# Nanobody mutants against a Ligilactobacillus bacteriocin immunity protein

Target, the bacteriocin immunity protein from Ligilactobacillus: MEEKITENEIVRESYNFILDSSITDNERKAFINFKNSLGVGTEFSSALLDLSGDLRQIAVKNISKHVGLTPNVSEFYQKIVNYGQIKLNWARGLASYGMLF

Starting nanobody, numbered sequentially along the chain: DVQLVESGGGLVQAGGSLRLSCAASGFISDDMISYWGRQAPGKGREWVSGIDYDGSFIYYASSVKGRFTISRDNAKNTLYLQMNNLKPEDTALYYCATIYATDDEDDPVKEYWGQGTQVTVSS

All structures and binding effects described here were computed, not measured in the laboratory.

## D31->H

Binder D31, in CDR1, only grazed target N36. Changing it to histidine was predicted to be harmless but brought no gain, so it was not kept. H31 made the same marginal contact, suggesting that this position lay too far toward the rim to matter much.

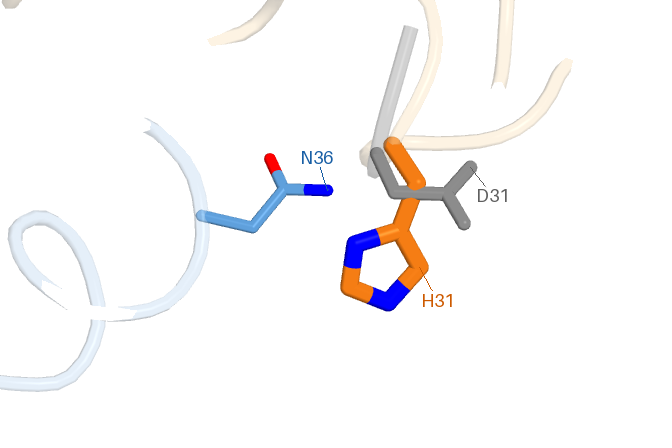
D31->H beside target N36, with the old side chain in gray, the new one in orange and the target in blue. In every panel, a dashed line is a polar contact in that particular model; some don't hold up in repeat predictions, and the text doesn't count them.

## G50->R

Binder G50, in CDR2, had no consistent contact with the target. Arginine there was predicted to weaken binding greatly and was rejected. The mutant could not be placed reliably on the target, possibly because a long, charged side chain did not fit where glycine had been.

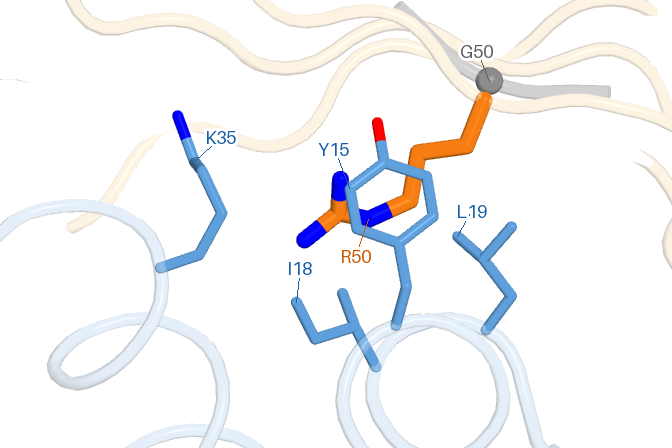
G50->R superimposed on the earlier pose, with target Y15, I18, L19 and K35.

## Y59->L/Y100->R

This mutant replaced two binder tyrosines: Y59 in CDR2, which rested against target Y15, and Y100 in CDR3, which brushed target I32. Predicted affinity was far lower, and the starting design was retained. No dependable binding geometry emerged, and the effect of losing the ring beside Y15 could not be separated from that of adding a charge to CDR3.

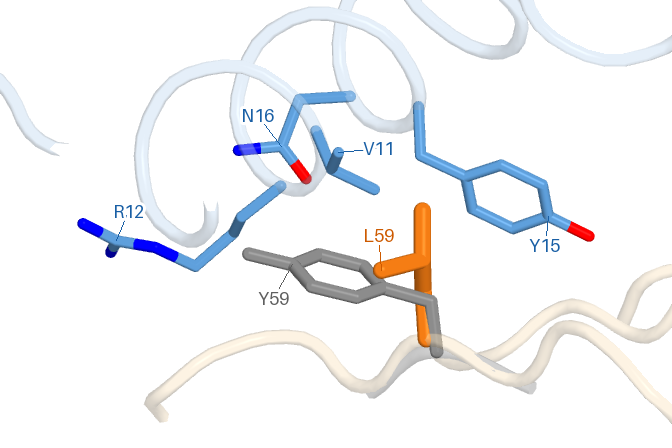
Y59->L overlaid on the earlier pose, with target V11, R12, Y15 and N16.

## I33->D

Binder I33, in CDR1, lay against target I18 and K35. The aspartate mutant outperformed the starting design in silico and became the best design so far.

D33 formed a salt bridge with K35, and the nanobody shifted on the target. Binder Y35 now also met K35, while framework W47 gained contact with target Y15 and a backbone hydrogen bond to target N16. Binder F57, I99 and A101 lost their contacts with target Y15, R28 and I32, respectively. Binder D52 had already paired with K35, and a second carboxylate probably suited that lysine better than a hydrocarbon did, although the shift may also have contributed.

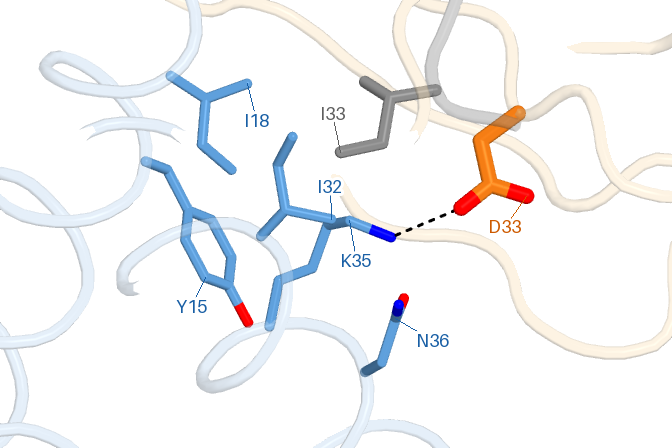
I33->D with target Y15, I18, I32, K35 and N36.

## I99->Y

In the shifted complex, binder I99 in CDR3 made a hydrophobic contact with target I18. Tyrosine was predicted to be very harmful relative to the best design so far, so isoleucine stayed. The mutant's placement was uncertain, leaving no contacts to interpret, but a rigid ring with a polar tip may have fitted this nonpolar patch poorly.

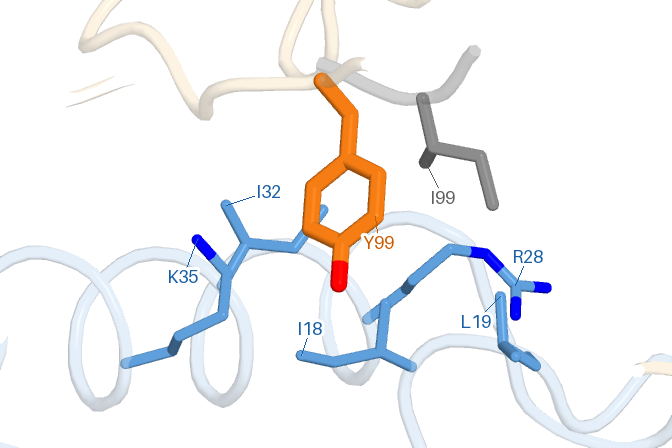
I99->Y with target I18, L19, R28, I32 and K35.

## E111->K

Binder E111, in CDR3, formed a salt bridge with target R28 but also sat near the negatively charged target D25. With lysine, predicted affinity was higher, and the change was carried forward alongside D33.

The charge reversal swapped the partners: K111 paired with D25 and now had R28 as its like-charged neighbor. It also lay against R28, and binder I99 gained contact with target L19. Since both versions combined attraction with repulsion, the advantage may have come from the added packing or from a better-placed ion pair.

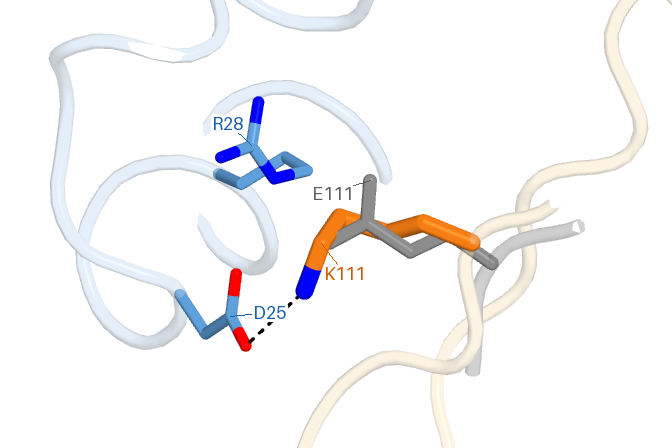
E111->K with target D25 and R28.

## A101->Y

The methyl group of binder A101, in CDR3, touched target K29. Tyrosine was predicted to weaken binding and was not adopted. Y101 reached both K29 and I32 of the target, but binder T102 lost its backbone hydrogen bond to K29, and binder I99 and V109 lost contact with target L19 and R28, respectively. The ring apparently gained its own contact by unsettling the surrounding loop.

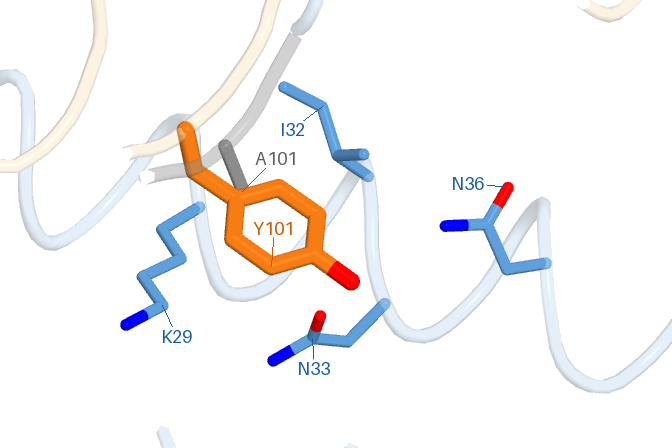
A101->Y with target K29, I32, N33 and N36.

## A101->W

The same binder alanine, beside target K29, was next changed to tryptophan. This mutant underperformed the best design so far by a wide margin in silico and was discarded. W101 lay on target N33 instead of K29, and the same contacts of binder I99, T102 and V109 disappeared. Together with the tyrosine result, this suggested that bulk here kept CDR3 from seating closely.

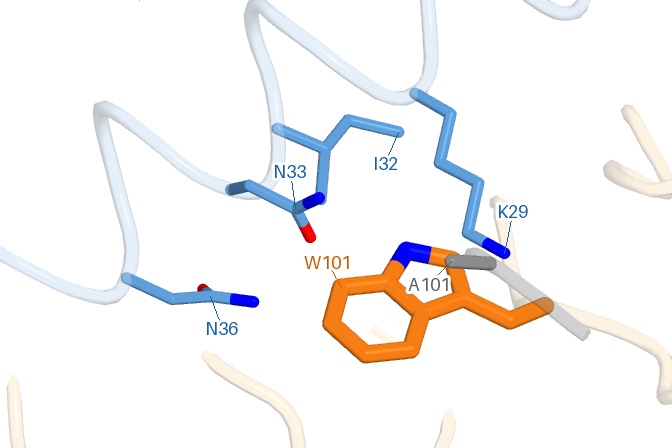
A101->W with target K29, I32, N33 and N36.

## F57->Y

Binder F57, in CDR2, by now rested on target G39 and V40. Tyrosine left predicted affinity about the same, and phenylalanine was retained. Y57 touched G39 but no longer V40, and its added hydroxyl appeared to find no useful partner.

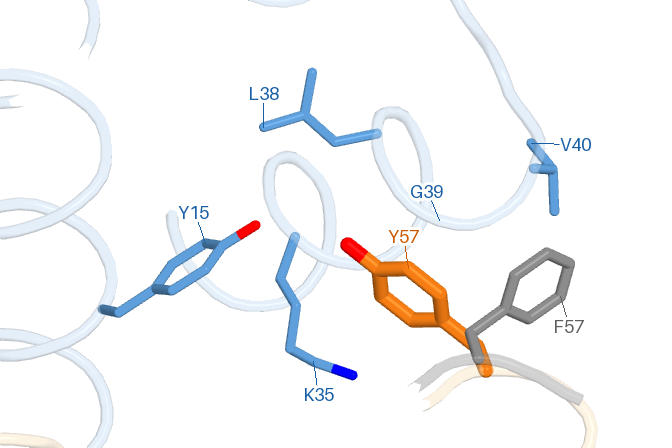
F57->Y with target Y15, K35, L38, G39 and V40.

## F57->N/Y59->Q

Two aromatic residues in the binder's CDR2 were changed to amides: F57, which contacted target G39 and V40, and Y59, which contacted target Y15 and K35. The pair was predicted to strengthen binding greatly, and both changes joined D33 and K111 in the best design so far.

N57 kept the G39 contact and Q59 kept that with Y15. Elsewhere, binder Y35 gained contact with target Y15, and binder W47 with target R12. Smaller polar side chains may have let these neighboring rings settle more fully against the target helix. Neither change was made alone, so the benefit could be assigned only to the pair.

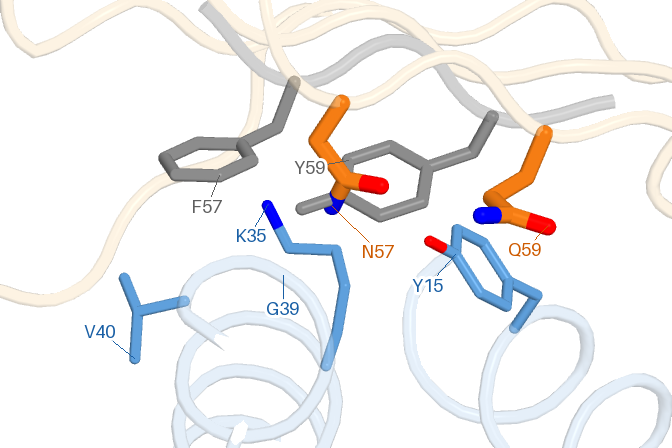
F57->N/Y59->Q with target Y15, K35, G39 and V40.

## I99->G/T102->L

Both changes fell in CDR3, where binder I99 touched target I18 and L19 and binder T102 made a backbone hydrogen bond to target K29. Predicted affinity was much lower, and neither change was kept. The complex was too uncertain to inspect. Removing isoleucine plausibly left the hydrophobic patch uncovered and loosened the loop, but the leucine could also have been responsible.

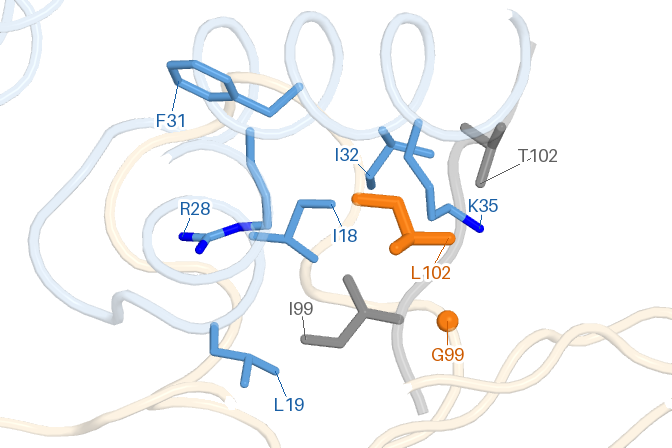
I99->G/T102->L superimposed on the earlier pose, with target I18, L19, R28, F31, I32 and K35.

## Y35->E

Binder Y35, in CDR1, nestled among target Y15, I18, L19 and K35 and hydrogen-bonded to that lysine. Glutamate was predicted to be severely harmful and was rejected. No reliable arrangement of the two proteins emerged. Although an acid might have paired with K35, it probably could not replace the ring's broad surface, and burying a charge beside I18 and L19 would have been costly.

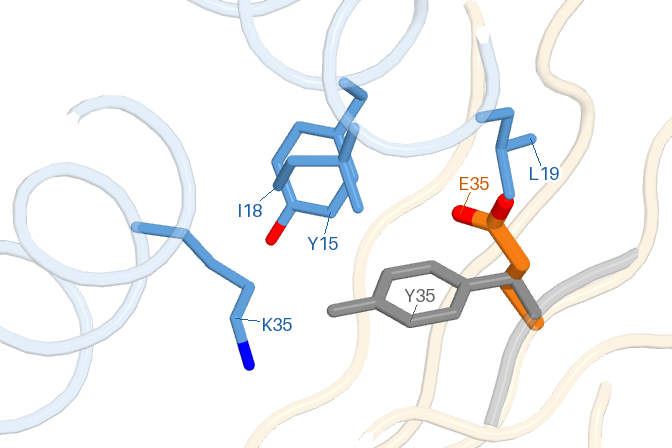
Y35->E overlaid on the earlier pose, with target Y15, I18, L19 and K35.

## P108->R

Binder P108, in CDR3, leaned on target D25. The arginine mutant roughly matched the best design so far in silico and was not carried forward. R108 sat near the likewise positive target K29, while binder Y35 lost its hydrogen bond to target K35 and binder K111 lost its packing against D25. These seemingly unfavorable differences did not explain the neutral outcome.

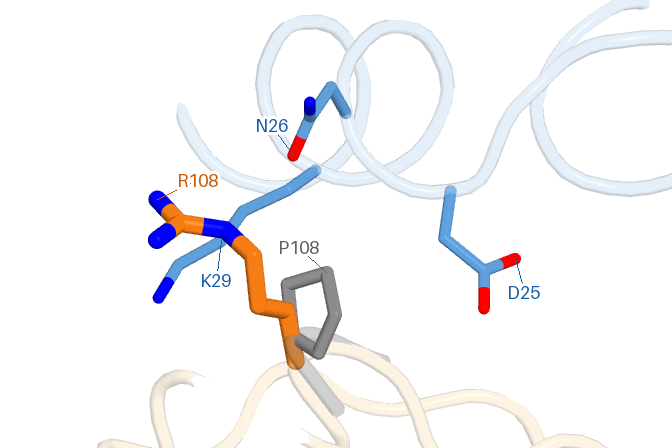
P108->R with target D25, N26 and K29.

## Y35->W/A101->D

This mutant enlarged binder Y35, which contacted target Y15, I18, L19 and K35, and put an acid at binder A101, next to target K29. The combination was predicted to weaken binding sharply and was dropped.

W35 lost the Y15 contact and the hydrogen bond to K35, and D101 scarcely reached K29. Binder W47 no longer packed against target R12 and N16, and binder D52 lost its salt bridge to K35. New hydrogen bonds, from binder R45 to the backbone of target L19 and from binder Q59 to target Y15, evidently did not compensate. The larger ring may have displaced its neighbors, although either change could have caused the decline.

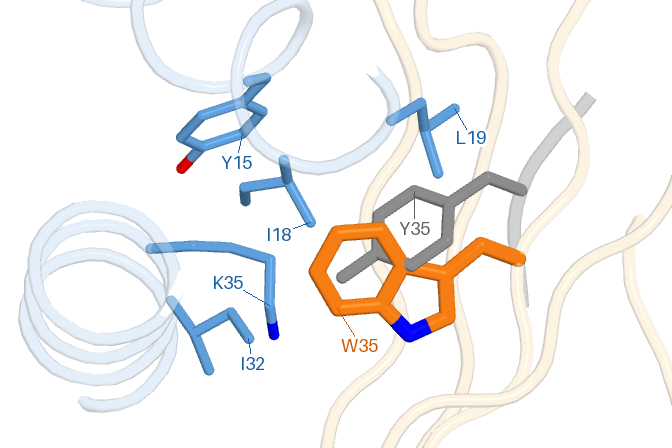
Y35->W with target Y15, I18, L19, I32 and K35.

## V109->H

Binder V109, in CDR3, sat among target D25, R28, K29 and I32. Histidine was predicted to be neither helpful nor harmful, so valine stayed. H109 retained only the D25 contact. Binder Y35 lost its hydrogen bond to target K35, and binder W47 and I99 parted from target R12 and L19, respectively. New contacts of binder I99 with target R28 and of framework W113 with target S21 may have offset those losses.

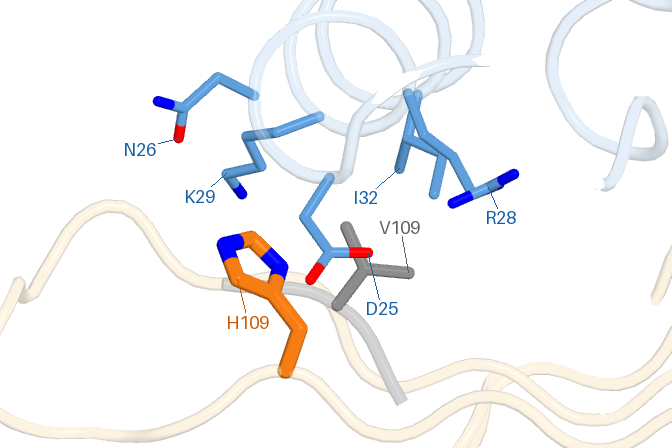
V109->H with target D25, N26, R28, K29 and I32.

## Q59->Y/A101->I

Binder Q59, which touched target Y15, was returned to tyrosine, and binder A101, which touched target K29, became isoleucine. Predicted affinity was lower, and the changes were not kept. Y59 regained target K35 and I101 added target I32, but binder Y35 lost both its Y15 contact and its hydrogen bond to K35, and binder I99 lost target L19. This fitted the idea that bulk at these sites disturbed more valuable contacts nearby, though the two effects were not separated.

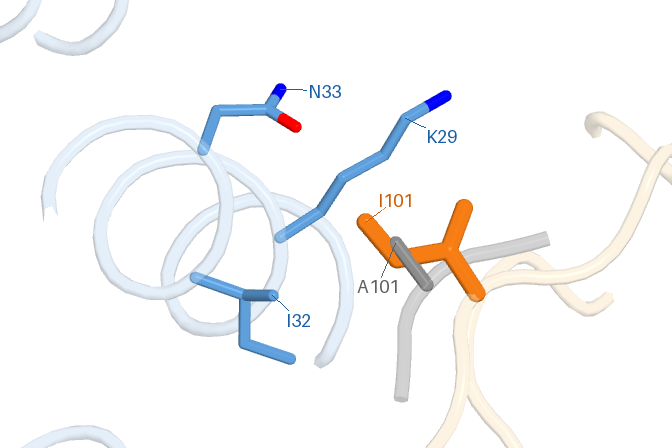
A101->I with target K29, I32 and N33.

## I33->D/F57->N/Y59->Q/E111->K

The best design overall carried these four changes. Its predicted affinity was far higher than that of the starting nanobody, and its interface was modelled with confidence.

Final sequence: DVQLVESGGGLVQAGGSLRLSCAASGFISDDMDSYWGRQAPGKGREWVSGIDYDGSNIQYASSVKGRFTISRDNAKNTLYLQMNNLKPEDTALYYCATIYATDDEDDPVKKYWGQGTQVTVSS

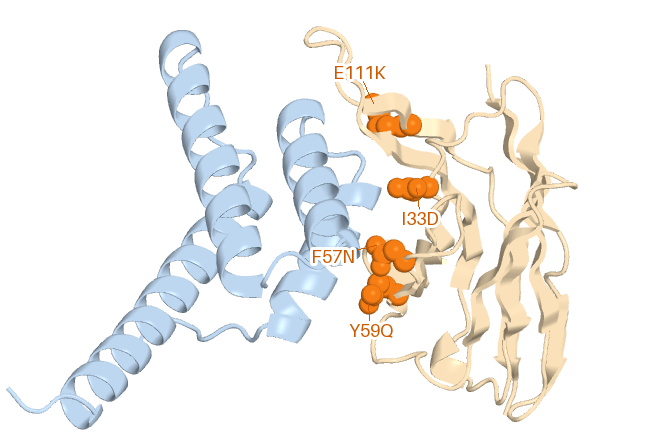
The whole final complex, with the target in pale blue, the binder in pale orange and the side chains changed from the start as orange spheres.

The predictions favored a binder that covered target Y15, I18 and L19 with aromatic and aliphatic side chains: tyrosine at 35 and isoleucine at 99, supported by framework W47 and W113, which were never varied. Around this core, they favored acids at binder 33 and 52 facing target K35, lysine at binder 111 facing target D25, and the amides N57 and Q59 together in place of rings. In CDR3, a small alanine at 101 appeared to let binder T102 and V109 stay against the helix bearing target R28 and K29.

Binder positions 31, 108 and 109 each tolerated the one replacement tried, without gain. The predictions argued against arginine at 50, an acid at 35, tyrosine at 99 and bulky residues at 101, and more generally against enlarging a side chain at the expense of its neighbors' contacts.